Side-chain swaps in a minibinder against a TerB family protein

The starting design was a 78-residue minibinder that laid its first helix across a largely helical face of its target, a bacterial TerB family tellurite resistance protein.

Target sequence: MDKFQAIFEILYFMAAVDGDVDPREIDVINTFLDANYGNVNFDAREVAASLMTLTADGMVEELTRAAIAFKNSSTAKDRTTVLDFALQLIAADGRITESERKLFLILGSLWNIDMPSYLASKGL

Starting binder sequence: SPEAKERARTLKLVLLRMTVAHQFRMKRLMEEEGISEEEVERRARELERYQASITRGFRSGELTVEDLERIEREYIAQ

Predicted starting complex, target first:
């Protein structure tokens, strides 16, 4: 899986965990990728449409694939940049749901990050 | 309520777009002017404080949706 598609999928699943993703949210995720990584080699709208067809089990499998692919192709700073943006994407009001917290904990396990400490440092 | 959800989403999108505009600006300044990592961090903290102020003003009702849209446009145009 391409590194930049992996980031898009992680952010998409974070935004989608508690409901539908607004097209404007897809657009801002793509702009984040452009700002941080430049011209990327995938169609964000096509990837989002494909992800919408997944079952709950399929979503967990794809999130896991994307998280591992990104770990294998990124630095710790890259992963922190993505986490900081994910928090803005889902916690603009300074709160996260239990479902969102569980997704962060899963990423922490896969990336060897003390996620409770990271979230606490953000007031969560 | 659908109205409360759209209000929260509006705030979120404004803040996210400001963050991305800031990131584009910092990348350009580092490449073209060679600003230090410390200066980038200082500007990031300034943005965080500004976004917190916007959030408080919007939640209290002091800022309207139109105010948020103007703030976003002006920030991006910098």

In the middle of that helix, binder L16 and V20 rested on a mostly nonpolar patch formed by target V28, T31, F32, F85, Q88 and L89. Toward one end, binder E6, R9, K12 and L13 met the charged target residues D22, R24 and E25. Toward the other, binder Q23 and F24 reached target F32 and D34 to N36. From the second helix, binder Q51 and R59 touched target Q88 and D93.

All structures and binding changes here came from computation, and none was observed in an experiment. Each mutant was compared with the parent, meaning the best design up to that point.

In this binder, R17->V was predicted to reduce binding sharply. The arginine had only grazed target R24 and V28, yet the mutant could not be placed on the target with confidence. Such light contacts did not explain the loss, although a β-branched valine may have suited the helix less well.

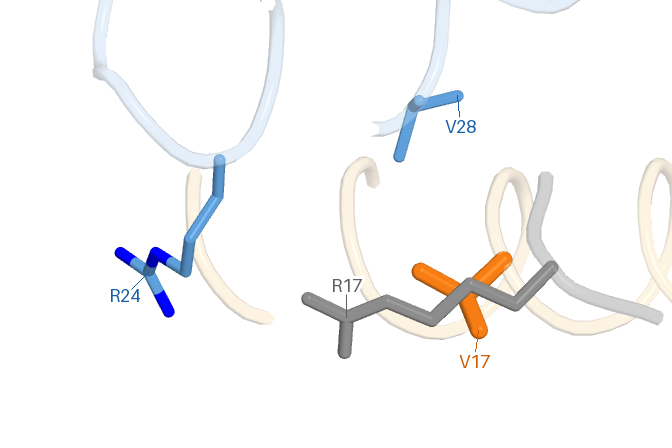
Binder R17->V beside target R24 and V28, with the old side chain in gray, the new one in orange and target residues in blue. Dashes in these pictures mark polar contacts in a single prediction; the description keeps to bonds found in a majority of the models.

Checked in silico, L13->R looked like a major downgrade. The leucine had leaned against target R24 and E25, and the arginine mutant had no reliable docked structure. Charged residues have nonpolar stems that a leucine can cover, and a new positive charge beside target R24 may have been unwelcome too.

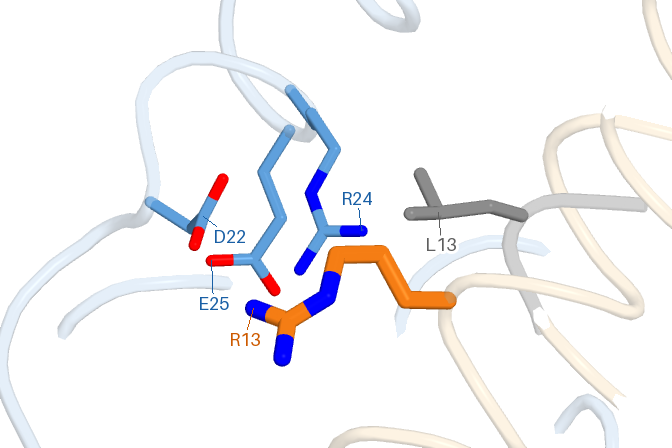
Binder L13->R with target D22, R24 and E25.

Binding-wise, the L16->M mutant was predicted to be about unchanged. Methionine reached the same target residues as leucine: V28, F85, Q88 and L89. A flexible, nonpolar side chain of similar size apparently filled the site about as well, but with no gain the leucine stayed.

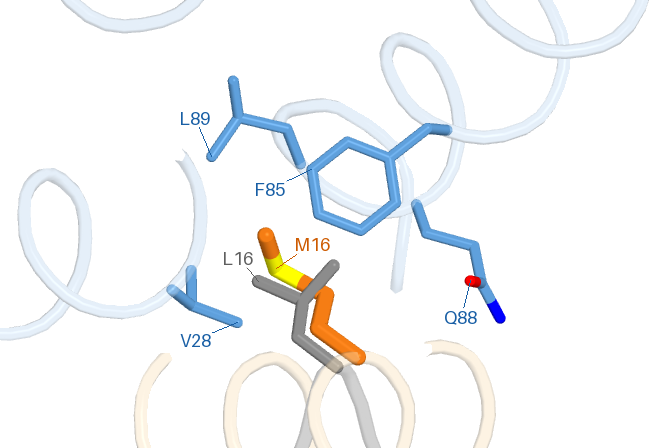
Binder L16->M among target V28, F85, Q88 and L89.

The swap L16->I tended to worsen binding in the model. Isoleucine also kept target V28, F85, Q88 and L89 as neighbors, so the contacts alone gave no reason. It branches closer to the backbone than leucine or methionine, which suggested that shape mattered here as well as hydrophobicity.

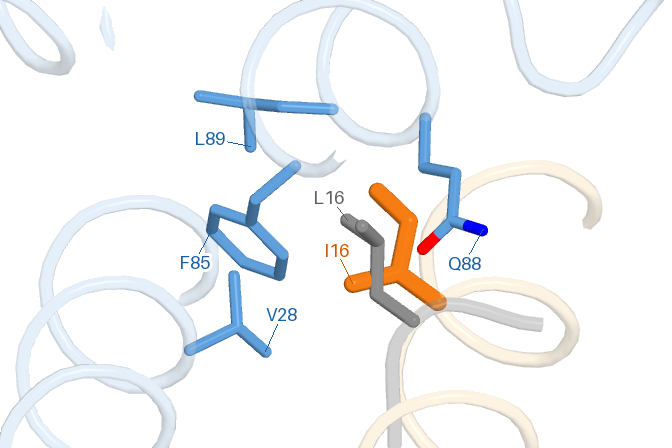
Binder L16->I among target V28, F85, Q88 and L89.

Modeled next was V20->Y, and it appeared to impair binding severely. Valine had nestled against target T31, F32 and F85, whereas tyrosine left the binder's position uncertain. There was probably too little room for a large ring tipped with a hydroxyl.

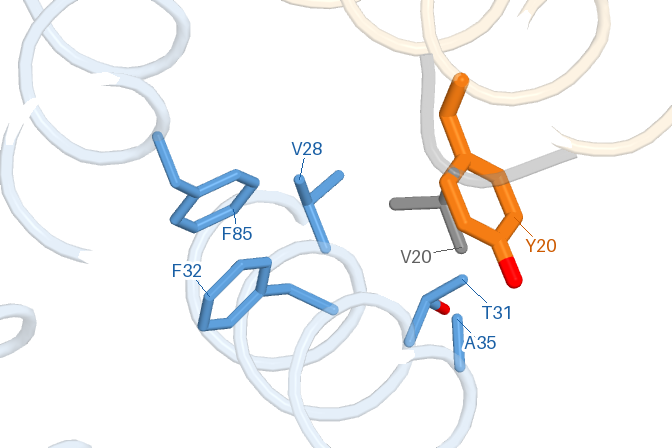
Binder V20->Y with target V28, T31, F32, A35 and F85.

In this binder, F24->L boosted predicted binding. Phenylalanine had lain against target D34 and A35, while leucine touched only A35. An aromatic ring may have been a poor neighbor for the D34 carboxylate. Binder E6 also no longer sat near the like charge of target D22. This mutant became the parent.

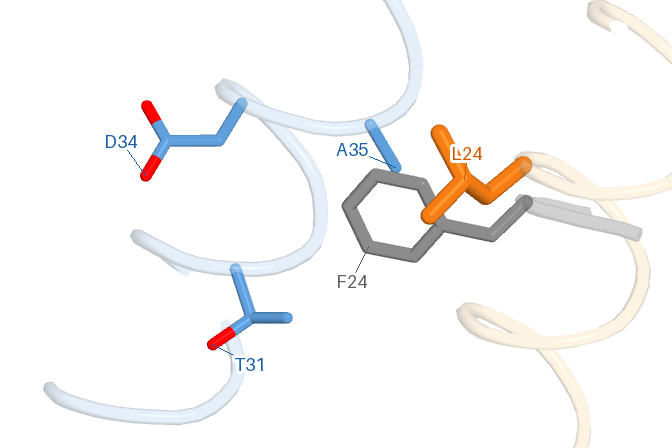
Binder F24->L with target T31, D34 and A35.

Checked in silico, L24->V/Q51->Y looked like an upgrade. Valine kept the contact with target A35, and tyrosine only brushed target Q88, as the glutamine had in the parent. The backbone of binder L15 gained a hydrogen bond to Q88, though binder E6 was again near target D22. Neither swap could be credited alone, and both were carried into the new parent.

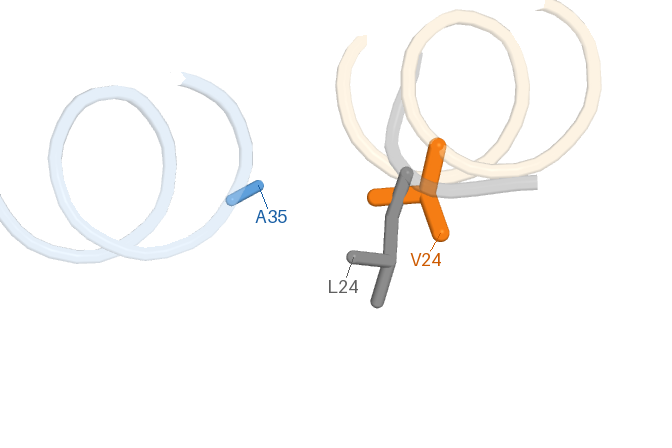
Binder L24->V beside target A35.

Binding-wise, the L13->F/L16->V mutant was predicted to be badly impaired. Phenylalanine added target D22 and V28 to the leucine's contacts, but the shorter valine no longer reached target L89, and the bond from binder L15 to target Q88 was lost. An underfilled central site was a plausible cause, although the ring could also have contributed.

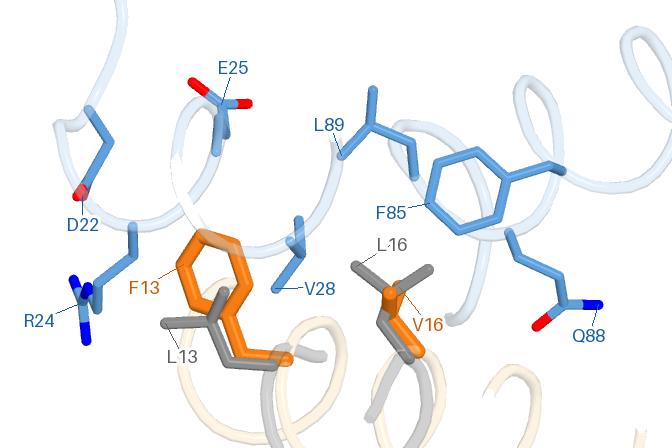
Binder L13->F/L16->V with target D22, R24, E25, V28, F85, Q88 and L89.

The swap R9->V tended to weaken computed binding. Arginine had formed a salt bridge with target D22, despite lying near the positive target R24, and valine hardly reached either. Farther along, binder L15 and T19 lost their hydrogen bonds to target Q88. The salt bridge may have helped to hold the whole helix in place.

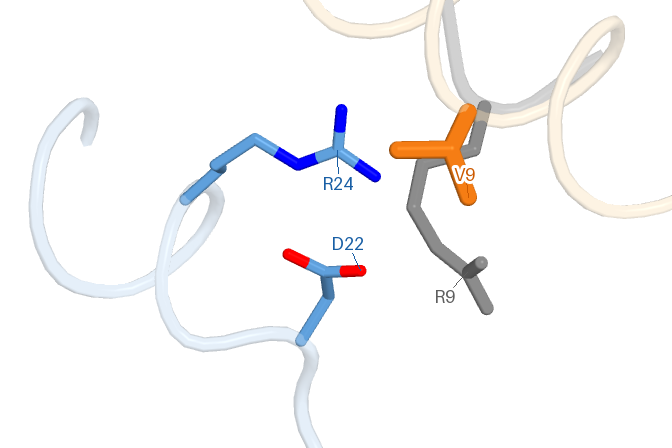
Binder R9->V with target D22 and R24.

Modeled next was L16->E, which appeared to impair binding greatly. Of the leucine's partners, glutamate kept only target L89, and it sat near the like charge of target E25. Binder K12 lost its salt bridge to E25 as well. A new bridge from binder R59 to target D93 evidently could not make up for putting a charge on the nonpolar patch.

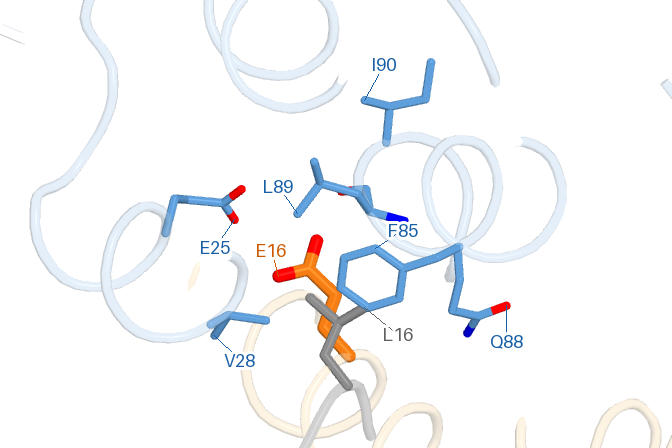
Binder L16->E with target E25, V28, F85, Q88, L89 and I90.

In this binder, L16->K/V20->A cut predicted binding steeply. Lysine paired with target E25 and touched V28 and L89, but gave up F85 and Q88. Alanine touched target V28 and T31 while losing F32 and F85. The binder also settled in a different orientation, perhaps because neither residue now held the target's aromatic rings.

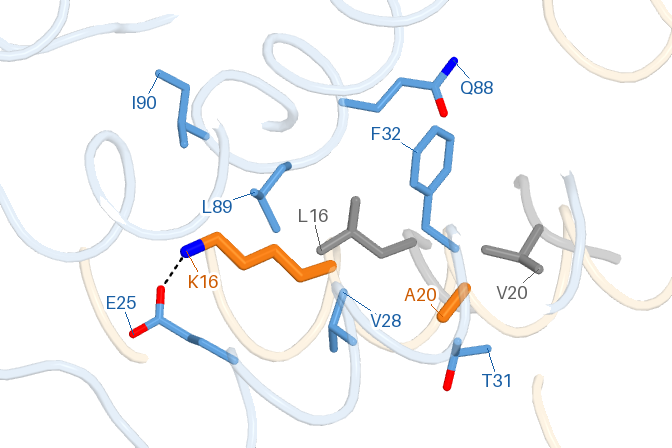
Binder L16->K/V20->A with target E25, V28, T31, F32, Q88, L89 and I90.

Checked in silico, L16->Y/E37->A looked like a severe downgrade. Tyrosine kept target V28 and L89 but lost F85 and Q88, while alanine removed the salt bridge that binder E37, on the second helix, had made with target K77. The ring may have been too bulky for the site, but its effect could not be separated from that of the lost bridge.

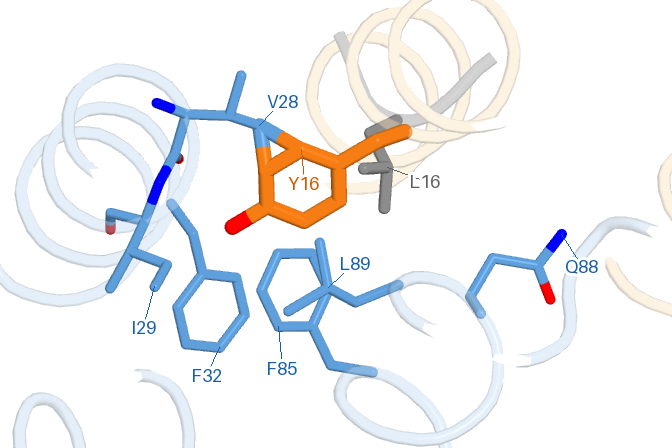
Binder L16->Y with target V28, I29, F32, F85, Q88 and L89.

Binding-wise, the L16->N/K27->N mutant was far poorer in the prediction. Binder N16 hydrogen-bonded to the backbone of target L89 but let go of V28, F85 and Q88. Binder N27 traded the lysine's faint contact with target N36 for a hydrogen bond to the A35 backbone. The new polar bonds seemed a poor exchange for nonpolar packing, though neither swap was tested alone.

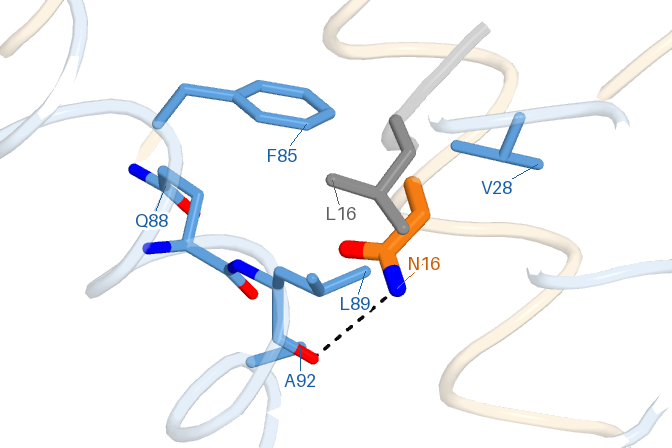
Binder L16->N with target V28, F85, Q88, L89 and A92.

The pair L13->F/L15->V tended to worsen modeled binding by a wide margin. Phenylalanine lay against target D22 as well as R24 and E25, and valine lacked the backbone hydrogen bond that L15 had made to target Q88. Both mutants carrying F13 fared badly, which cast suspicion on a ring among these charges, but each had a second swap.

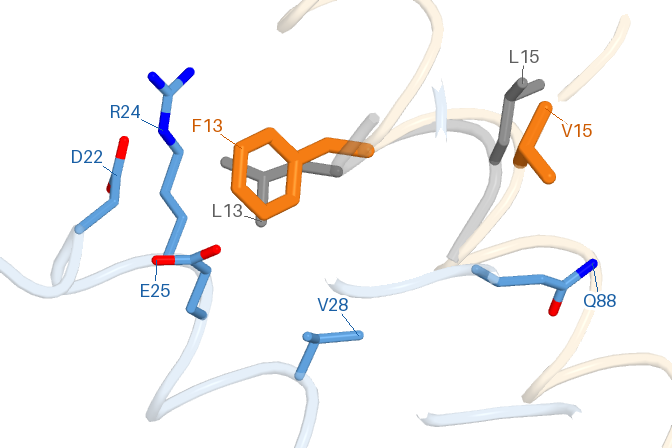
Binder L13->F/L15->V with target D22, R24, E25, V28 and Q88.

Modeled next was L13->N/V20->T, and it appeared to damage binding heavily. No trustworthy complex emerged, so there were no new contacts to inspect. Threonine is close to valine in shape, which pointed toward polarity as a problem, whether against target F32 and F85 or where asparagine replaced the leucine beside target R24 and E25.

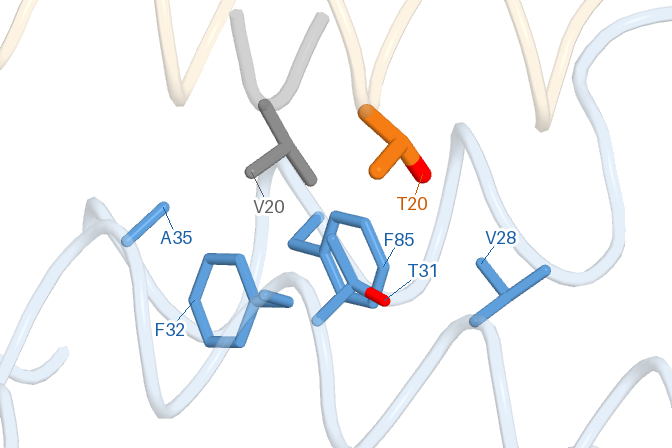
Binder V20->T with target V28, T31, F32, A35 and F85.

In this binder, R9->Y was predicted to reduce binding drastically. Tyrosine touched target D22 and E25 but could not form the salt bridge, and binder L15 and T19 again lost their hydrogen bonds to target Q88. Together with the valine result, this suggested that the position needed a positive charge more than bulk.

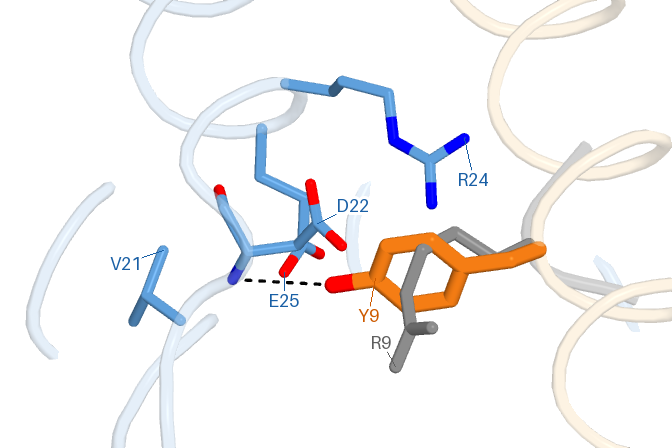
Binder R9->Y with target V21, D22, R24 and E25.

Checked in silico, V24->R looked like an upgrade. Arginine kept the contact with target A35 and added a salt bridge to target D34. Its long stem could apparently serve as the earlier nonpolar residues had, while its tip offered the aspartate a charge that none of them carried. This mutant became the parent.

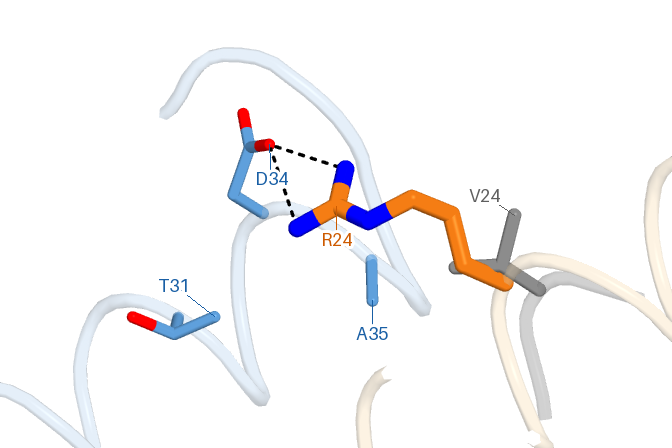
Binder V24->R with target T31, D34 and A35.

Binding-wise, the K12->D mutant was essentially unchanged in the model. Lysine had made a salt bridge to target E25, a hydrogen bond to the L89 backbone and side-chain contacts with L89 and A92. Aspartate kept only A92, so the other interactions apparently added little on balance. The parent was retained.

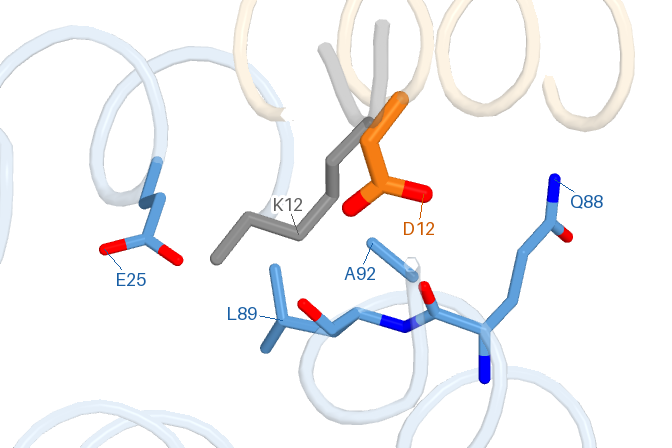
Binder K12->D with target E25, Q88, L89 and A92.

The swap K12->E tended to leave predicted binding alone. Glutamate likewise kept only the contact with target A92, and it brought a like charge near target E25 at no evident cost. Water may have screened the charges at this position. The lysine stayed.

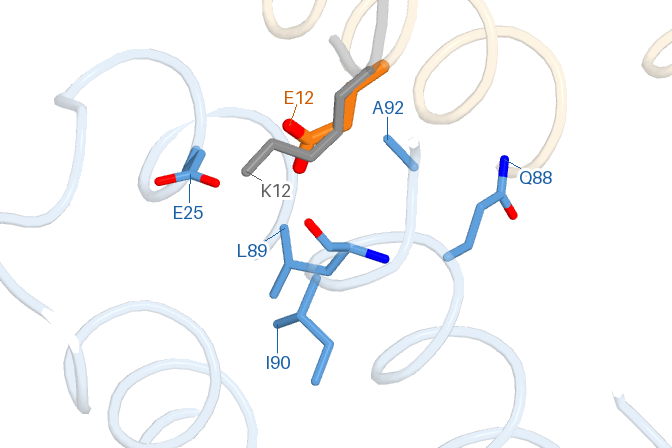
Binder K12->E with target E25, Q88, L89, I90 and A92.

The best design overall was the V24->R mutant, which differed from the start by F24->R/Q51->Y. It was predicted to bind far better than the starting design, and its interface was modeled with confidence.

Final binder sequence: SPEAKERARTLKLVLLRMTVAHQRRMKRLMEEEGISEEEVERRARELERYYASITRGFRSGELTVEDLERIEREYIAQ

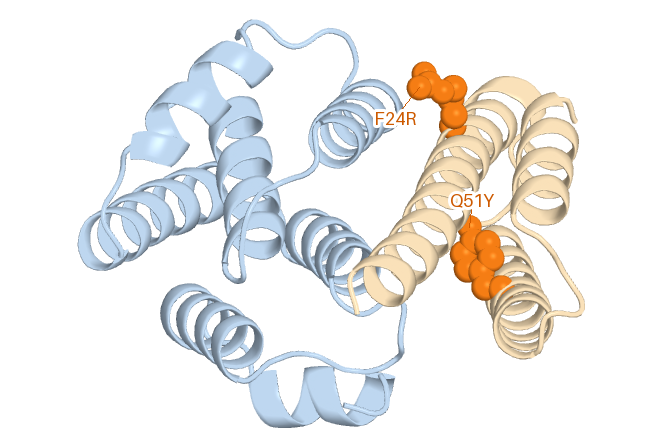
The whole final complex, with the target in pale blue, the binder in pale orange and the side chains that differ from the start as orange spheres.

The predictions favored a helix with a closely fitted nonpolar center. Binder position 16 did best with leucine or methionine against target V28, F85, Q88 and L89, and position 20 with valine against target T31, F32 and F85. Leucine at 13 and arginine at 17 were also worth keeping, the latter for reasons its contacts did not reveal. On either side of the center, the model favored arginines facing target aspartates, binder R9 with D22 and binder R24 with D34. The hydrogen bonds from binder L15 and T19 to target Q88 accompanied the best designs, while position 12 tolerated either charge.

The predictions argued against β-branched, charged, polar or aromatic residues at 16, against bulk or polarity at 20, and against removing the charge at 9, though some of this evidence came only from paired swaps. Mutants that gained polar contacts while losing the central nonpolar packing were consistently predicted to bind much more weakly.